# Design review of a nanobody against a Cohnella acetyltransferase

The target was a GNAT family N-acetyltransferase from Cohnella.

Target sequence: MNNEELPILTLTPMTEQDGQAICDWRYPPPYELFKWPTWAWMVENDREFADPDLRREQFLSTRIRNTGELVGYVQLFPMDRTLRIGMGLHPEYCDRGLGTILTKLVVEEAQRRRPEAEVDLEVEQWNTRAIRVYEKSGFAKTDSYTRKATHGTVSLFVMVWREE

Starting nanobody, numbered sequentially: QVQLQESGGGLVQAGGSLRLSCAASGSTISYNKLGWYRQAPGKEREFVATINNIGSARYADSVKGRFTISRDNAKNTVYLQMNSLKPEDTAVYYCAVLEAAHGPSGELYDYWGQGTQVTVSS

Co-folded model of the target and the binder:
Amino acid sequence: MNNEELPILTLTPMTEQDGQAICDWRYPPPYELFKWPTWAWMVENDREFADPDLRREQFLSTRIRNTGELVGYVQLFPMDRTLRIGMGLHPEYCDRGLGTILTKLVVEEAQRRRPEAEVDLEVEQWNTRAIRVYEKSGFAKTDSYTRKATHGTVSLFVMVWREE
Amino acid sequence: QVQLQESGGGLVQAGGSLRLSCAASGSTISYNKLGWYRQAPGKEREFVATINNIGSARYADSVKGRFTISRDNAKNTVYLQMNSLKPEDTAVYYCAVLEAAHGPSGELYDYWGQGTQVTVSS
Repeated sequence: MNNEELPILTLTPMTEQDGQAICDWRYPPPYELFKWPTWAWMVENDREFADPDLRREQFLSTRIRNTGELVGYVQLFPMDRTLRIGMGLHPEYCDRGLGTILTKLVVEEAQRRRPEAEVDLEVEQWNTRAIRVYEKSGFAKTDSYTRKATHGTVSLFVMVWREE
Repeated sequence: QVQLQESGGGLVQAGGSLRLSCAASGSTISYNKLGWYRQAPGKEREFVATINNIGSARYADSVKGRFTISRDNAKNTVYLQMNSLKPEDTAVYYCAVLEAAHGPSGELYDYWGQGTQVTVSS
């Protein structure tokens, strides 16, 4: 077993260049659906981090502190009493123990922005890898539902962060 | 979750105006980006306009200067004012509540209305 070297991750403002790079990430099976649309499509349709206001307010880039390498992103989506979070890692950095590190960082940021808000997330029920990461990070399943998505029906868990 | 109901469509002569409304129920939409899309027969659904949570709007080139998107968060409603209408604007118009991607997926989660027909005669 190799010694694990876990880098320090930082959250930085997302740049337009970061958004372009994220739109180019492609994931191996079974995670092919985690890709974003092309940057051109995102700009044309004014979606998500292609909107400069949303990019500034809701998105952060994740970087390795020592090298500055872009390795992920997070979203903090404010609602009345809830701050809903989302995140993704670059394909080459999945399954390296970084998911729990990133999740804890984004919870810390969420608590800093909205100390009184409940922090939650949604995750596909088939994504046991992500669910384990979230459970290790202090999230617990509180609800489930099914909805239509681009590639058919998807079942989701709602998970809420619990301090303890 | 969110149910969306469009209204205000109809038949209008070229050069005329229509105002579309889309009322949301089930949840507040005040935190979401909202949009209007349209689909003409035999064509793919296409972007018309968006308005984000702080009121900044963006438009397809084909409608700039003629259409105005607005929102009234207190009424949980989004609007599309359509002026100087052309036969090419004939389509079913859909409102949408645009949600951010959730989890590790980049999949875009949107809620859509049933659509309202706009027909512009020459």

All structures and binding outcomes here were predicted by a model, and none was measured.

## CDR3 beside the target's Phe34 and Arg47

The first candidate changed Gly106 to Pro and Asp110 to Ser in the binder's CDR3, and was predicted to bind more tightly. Glycine's backbone hydrogen bond to the target's Phe34 gave way to proline packing against Phe34, Lys35 and Trp36. Ser110 held the target's Arg47 by a hydrogen bond in place of a salt bridge. Proline may have suited the aromatic surface while stiffening the loop, though neither mutation was tested alone. This became the working design.

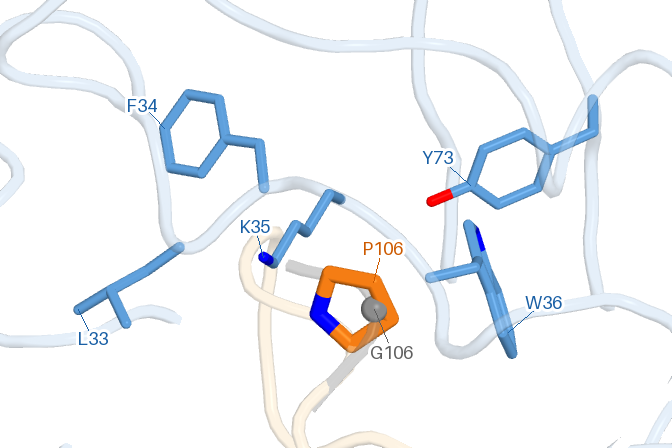
Gly106 to Pro beside the target's Phe34, Lys35 and Trp36, with the old residue gray, the new one orange and target residues blue. The close-ups each come from a single predicted structure, whose polar contacts are dashed; the description keeps to bonds found in a majority of the models.

Ser105 to Thr with Tyr109 to Phe was computed to be unfavorable. Threonine lost serine's hydrogen bonds to the target's Glu124, whereas phenylalanine kept tyrosine's contacts with Arg47, Lys148 and Ala149. The cost may therefore have come from position 105, or from the binder's His102 releasing the target's Tyr145 and Arg147.

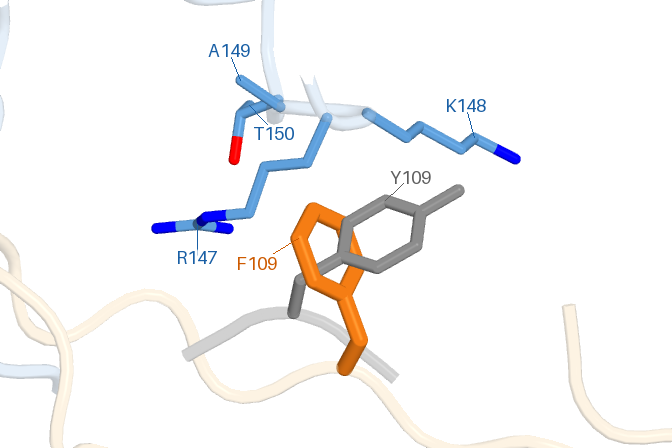
Tyr109 to Phe near the target's Lys148 and Ala149.

A candidate combining Leu98 to Trp, Leu108 to Ile and Tyr109 to Asp was predicted to bind much more weakly. Leu108 had rested against the target's Trp36, Pro37, Arg47 and Glu48, but isoleucine, which branches closer to the backbone, found no stable partner. Asp109 retained only the target's Ala149, and the larger Trp98 reached nothing beyond Arg47. Lost packing was a plausible cause.

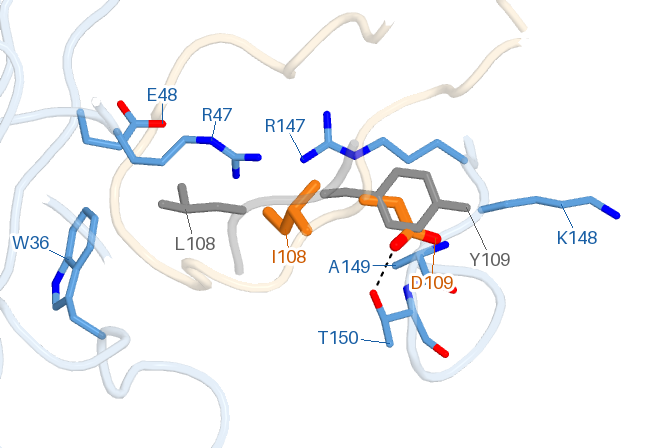
Tyr109 to Asp and Leu108 to Ile among the target's Trp36, Arg47, Glu48 and Ala149.

## CDR1, CDR2 and the target's acidic patch

Lys33 to Gly, Pro106 to Thr and Tyr111 to Leu together were computed to be strongly unfavorable. Lys33 in CDR1 had formed salt bridges with the target's Asp46 and Asp51, Pro106 had covered the Phe34 patch, and Tyr111 had only grazed the target's Lys148. The variant could not be placed reliably, so the missing positive charge was only a suspected cause.

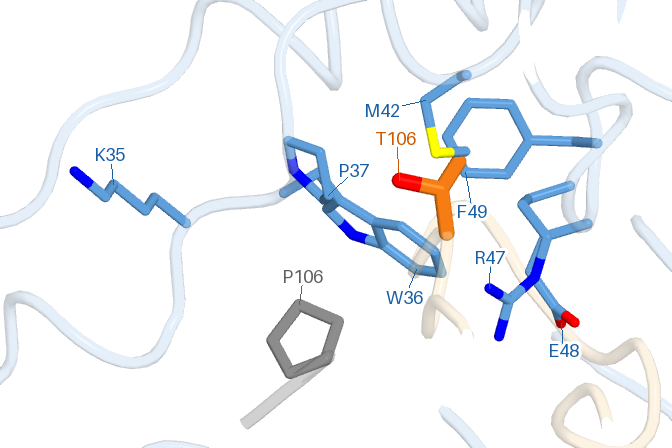
Pro106 to Thr, overlaid on the working design's pose near the target's Lys35 and Trp36.

Weaker binding was predicted for Arg58 to Lys, His102 to Leu and Pro106 to Ser. Lys58 in CDR2 stayed against the target's Asp46 without arginine's salt bridge. Leu102 gave up histidine's hydrogen bonds to the target's Glu122 and Tyr145 and merely brushed Glu122, while Ser106 kept none of proline's packing. Any of these losses could have contributed.

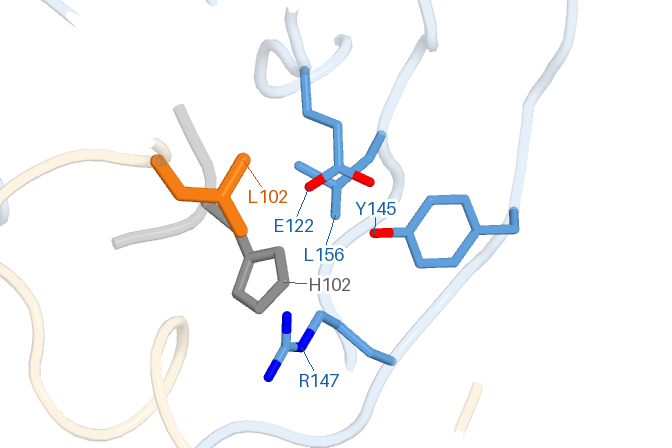
His102 to Leu beside the target's Glu122, Tyr145 and Arg147.

With Lys33 to Arg, Asn52 to Lys and Leu98 to Phe, the nanobody was predicted to bind far more weakly. The original residues had engaged the target's Asp46, Arg47, Asp51 and Leu54, and no dependable model of the new contacts emerged. Adding positive charge near the acidic patch was not sufficient, perhaps because the larger side chains did not fit.

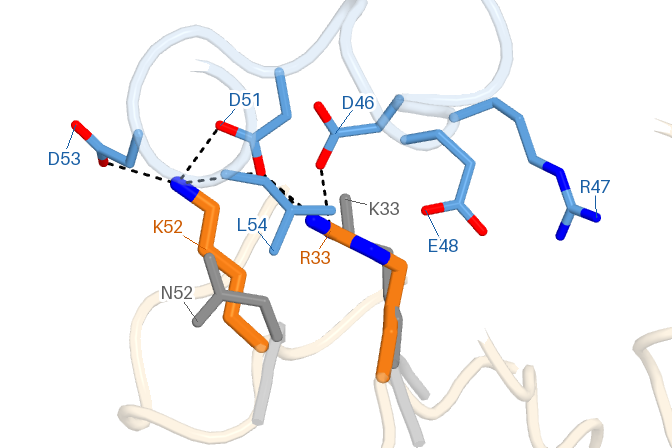
Lys33 to Arg and Asn52 to Lys near the target's Asp46, Asp51 and Asp53.

Pairing Tyr31 to Arg with Leu98 to Ile was computed to be highly unfavorable. Tyr31 had lain against the target's Phe77 and Met79 and hydrogen bonded to the backbone of Asp80. Arginine only skimmed these nonpolar side chains, which probably suited an aromatic ring better. Ile98 still met the target's Arg47, although the binder's neighboring Glu99 lost its backbone bond to that residue.

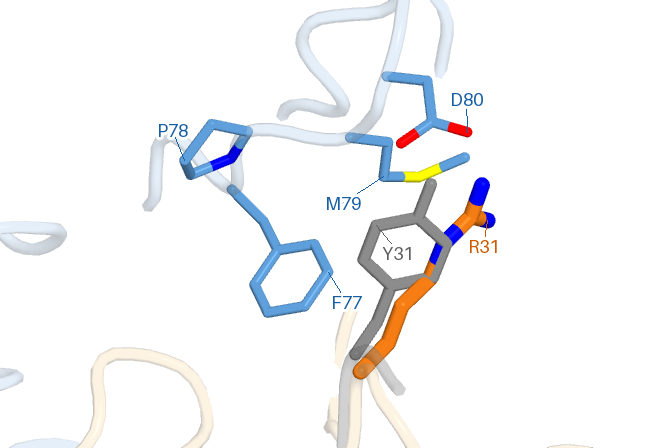
Tyr31 to Arg beside the target's Phe77, Met79 and Asp80.

## Along the CDR3 loop

The next candidate, Pro106 to Tyr with Tyr109 to Asp, was predicted to bind much more weakly. Tyr106 kept contact with the target's Phe34 and Trp36 and added a hydrogen bond to Tyr73. Asp109 bonded to the target's Thr150 but left Lys148 and Ala149. The new polar contacts apparently did not repay the lost packing and the loosened hold of the binder's His102.

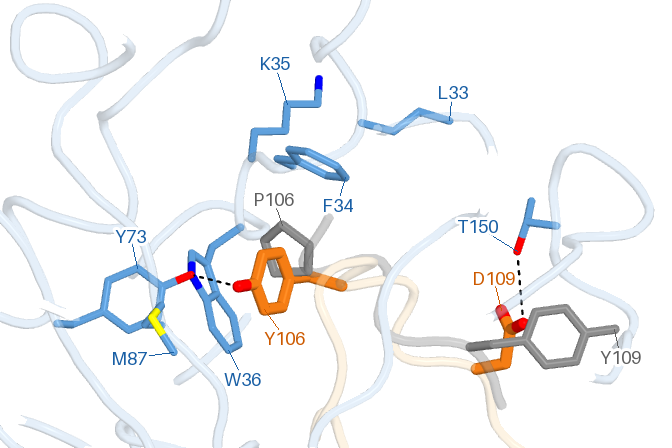
Pro106 to Tyr and Tyr109 to Asp with the target's Phe34, Trp36, Tyr73 and Thr150.

His102 to Phe plus Tyr109 to Phe was computed to be unfavorable. Unable to form histidine's side-chain hydrogen bonds, Phe102 left the target's Glu122 and Tyr145 for Phe77 and Arg84. Phe109 again preserved tyrosine's contacts, which pointed toward position 102 without excluding a role for the missing hydroxyl.

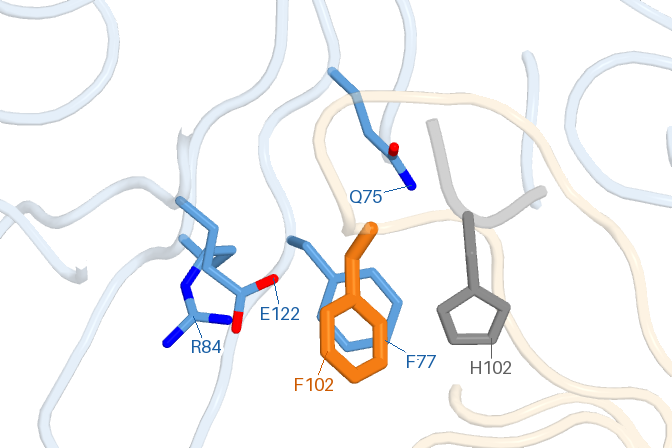
His102 to Phe near the target's Phe77, Arg84 and Glu122, with the earlier binder overlaid on the new pose.

Much weaker binding was predicted after Leu98 to Gly and Tyr109 to Gln. Glycine had no side chain to lay against the target's Arg47, and glutamine exchanged tyrosine's contacts for a hydrogen bond to Thr150. The binder's His102 also lost the target's Glu122 and Tyr145, suggesting that removing bulk at both ends of CDR3 disturbed its middle.

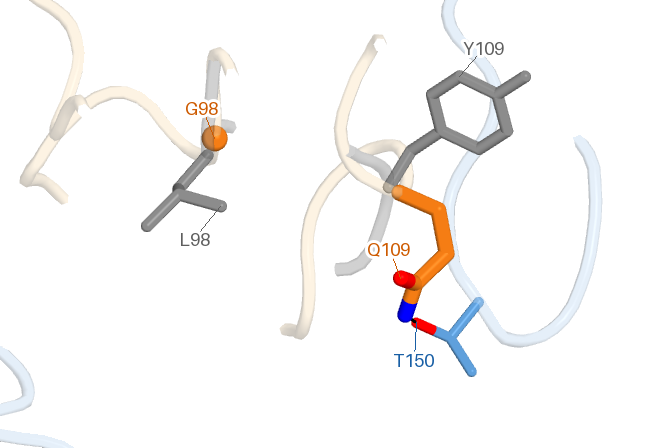
Tyr109 to Gln and Leu98 to Gly with the target's Thr150, the earlier binder superimposed on the new pose.

Reverting Pro106 to Gly while changing Leu108 to Phe was computed to be unfavorable. Glycine made a backbone hydrogen bond to the target's Leu33 in place of proline's packing, and neither mutated position still lay against the target's Trp36. The nanobody also shifted on the target, altering contacts as far away as CDR2, so the cause was hard to localize.

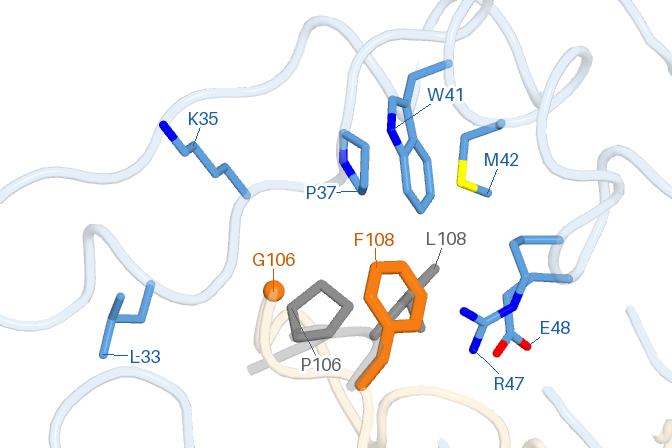
Leu108 to Phe and Pro106 to Gly near the target's Leu33, Pro37, Arg47 and Glu48.

## CDR2 and the middle of CDR3

A candidate carrying Ile54 to Phe and His102 to Leu was predicted to bind more tightly. Phe54 spread along a target helix, adding Asp53 to isoleucine's contacts with Leu54 and Glu57. Leu102 moved from the target's Glu122 region onto strand residues Gln75, Arg84 and Ile85, with a backbone hydrogen bond to Gln75. The same leucine had found little contact when accompanied by Lys58 and Ser106, so its placement seemed to depend on the rest of the binder. Both mutations entered the working design.

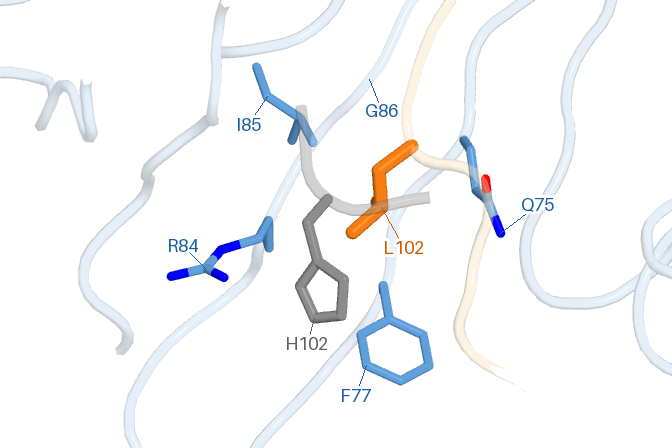
His102 to Leu beside the target's Gln75, Arg84 and Ile85, with the earlier binder overlaid on the new pose.

Phe54 to Lys with Arg58 to Glu was computed to be strongly unfavorable. Arg58 had formed a salt bridge with the target's Asp46 and bonded to the backbone of Val43 and Glu44. Glutamate there would probably be repelled, and the ring at binder position 54 was gone too. No trustworthy arrangement of the complex was available to check either explanation.

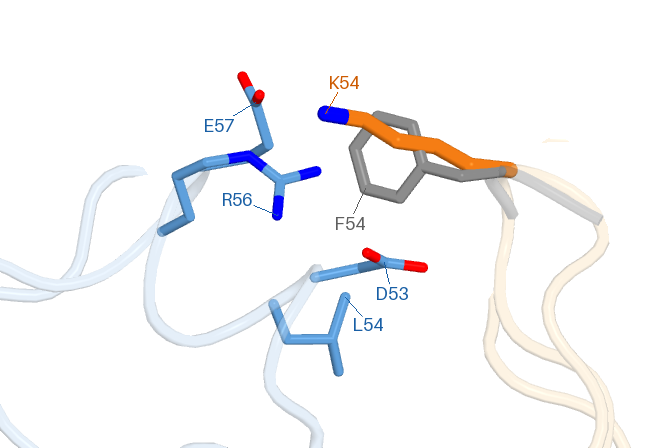
Phe54 to Lys, overlaid on the working design's pose near the target's Asp53, Leu54 and Glu57.

## Around the target's Gln75 and Phe77

Changing Tyr31 to Val and Gly103 to Thr gave a candidate predicted to bind more weakly. Valine only grazed the target's Phe77 and was probably too short to reach Met79 and Asp80 as tyrosine had. Thr103, like the glycine before it, made only marginal contact and offered little in return.

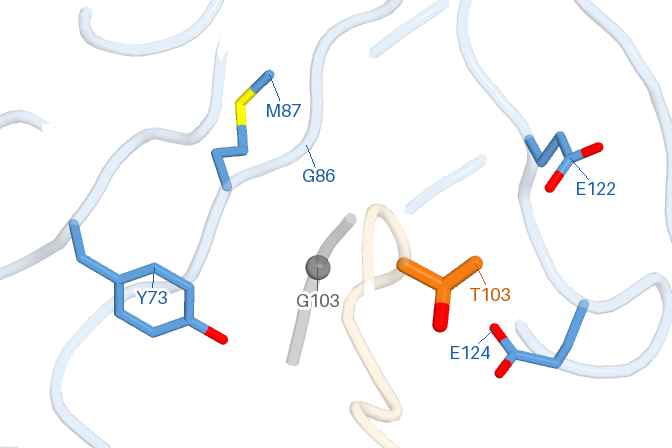
Gly103 to Thr among the target's Tyr73, Met87, Glu122 and Glu124.

Ala101 to Ile with Tyr109 to Gln was computed to be unfavorable. Ile101 kept the target's Trp36 but left Glu48 for Gln75, to which the binder's Leu102 lost its backbone bond. Gln109 retained the backbone bond to the target's Arg47 without tyrosine's packing on Arg147 and Ala149. Either added bulk or the missing ring could have been responsible.

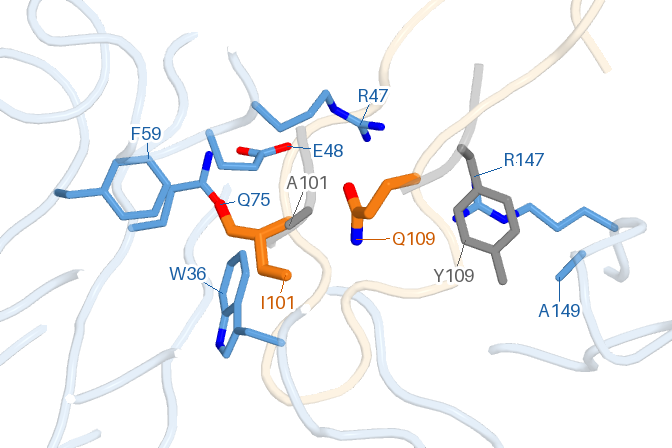
Tyr109 to Gln and Ala101 to Ile near the target's Trp36, Arg47, Gln75 and Arg147.

Tighter binding was predicted for Asn32 to Tyr, Glu99 to Pro and Ala100 to Pro. Tyr32 settled against the target's Phe77, which asparagine had scarcely reached, and Pro100 kept alanine's contact there. Pro99 preserved the backbone bond to the target's Arg47 while giving up a salt bridge to Arg147. The binder's Leu102 also gained a backbone bond with the target's Met87. Aromatic packing and a stiffer CDR3 may both have helped, and all three mutations were carried forward.

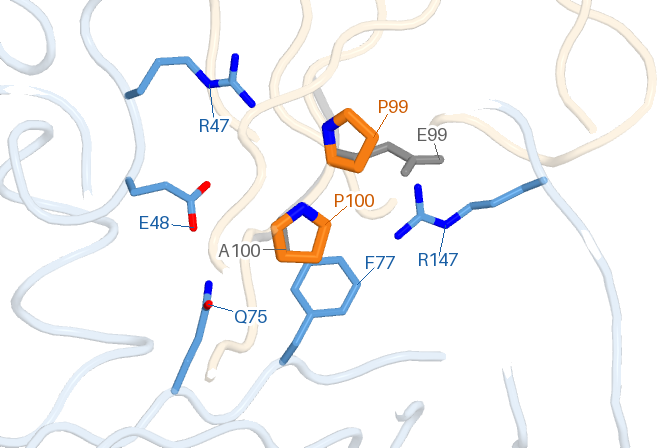
Ala100 to Pro and Glu99 to Pro beside the target's Arg47, Phe77 and Arg147.

## The whole interface

That last working design was the best overall and was predicted to bind much more tightly than the starting nanobody. It carried Asn32 to Tyr, Ile54 to Phe, Glu99 to Pro, Ala100 to Pro, His102 to Leu, Gly106 to Pro and Asp110 to Ser, and its interface was modelled with confidence.

Final sequence: QVQLQESGGGLVQAGGSLRLSCAASGSTISYYKLGWYRQAPGKEREFVATINNFGSARYADSVKGRFTISRDNAKNTVYLQMNSLKPEDTAVYYCAVLPPALGPSPELYSYWGQGTQVTVSS

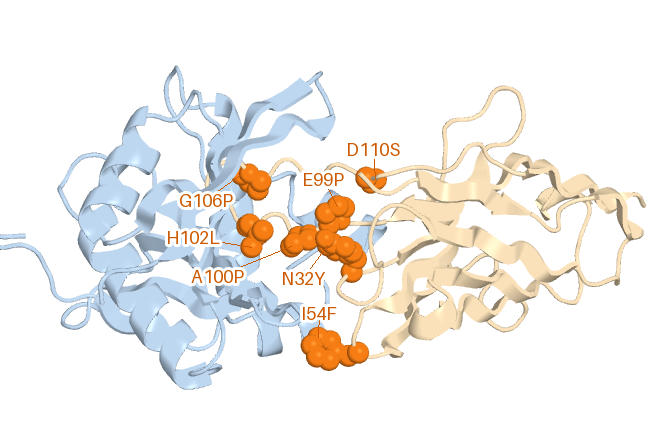
The final complex, with the target pale blue, the binder pale orange and side chains that differ from the start as orange spheres.

Because mutations always came in groups, the preferences of individual positions remained inferences. Facing the target's acidic Asp46, Asp51 and Asp53, the predictions favored a binder with positive Lys33 and Arg58, supported by small polar Thr50, Asn52 and Ser56. They favored aromatic rings at binder positions 31 and 32 against the target's Phe77, and at 54 along the helix bearing its Glu57.

In CDR3, the predictions favored prolines at 99, 100 and 106, the last against the target's Phe34 and Trp36, with a small Ala101 and with Leu102 lying on the target's strands. The binder's Leu98, Leu108 and Tyr109 gathered around the target's Arg47, and every candidate that replaced one of them was computed to be unfavorable, even when the substitution was conservative. The predictions also argued against replacing the binder's Lys33 or Pro106, removing the ring at 31, or placing an acid at 58 or 109.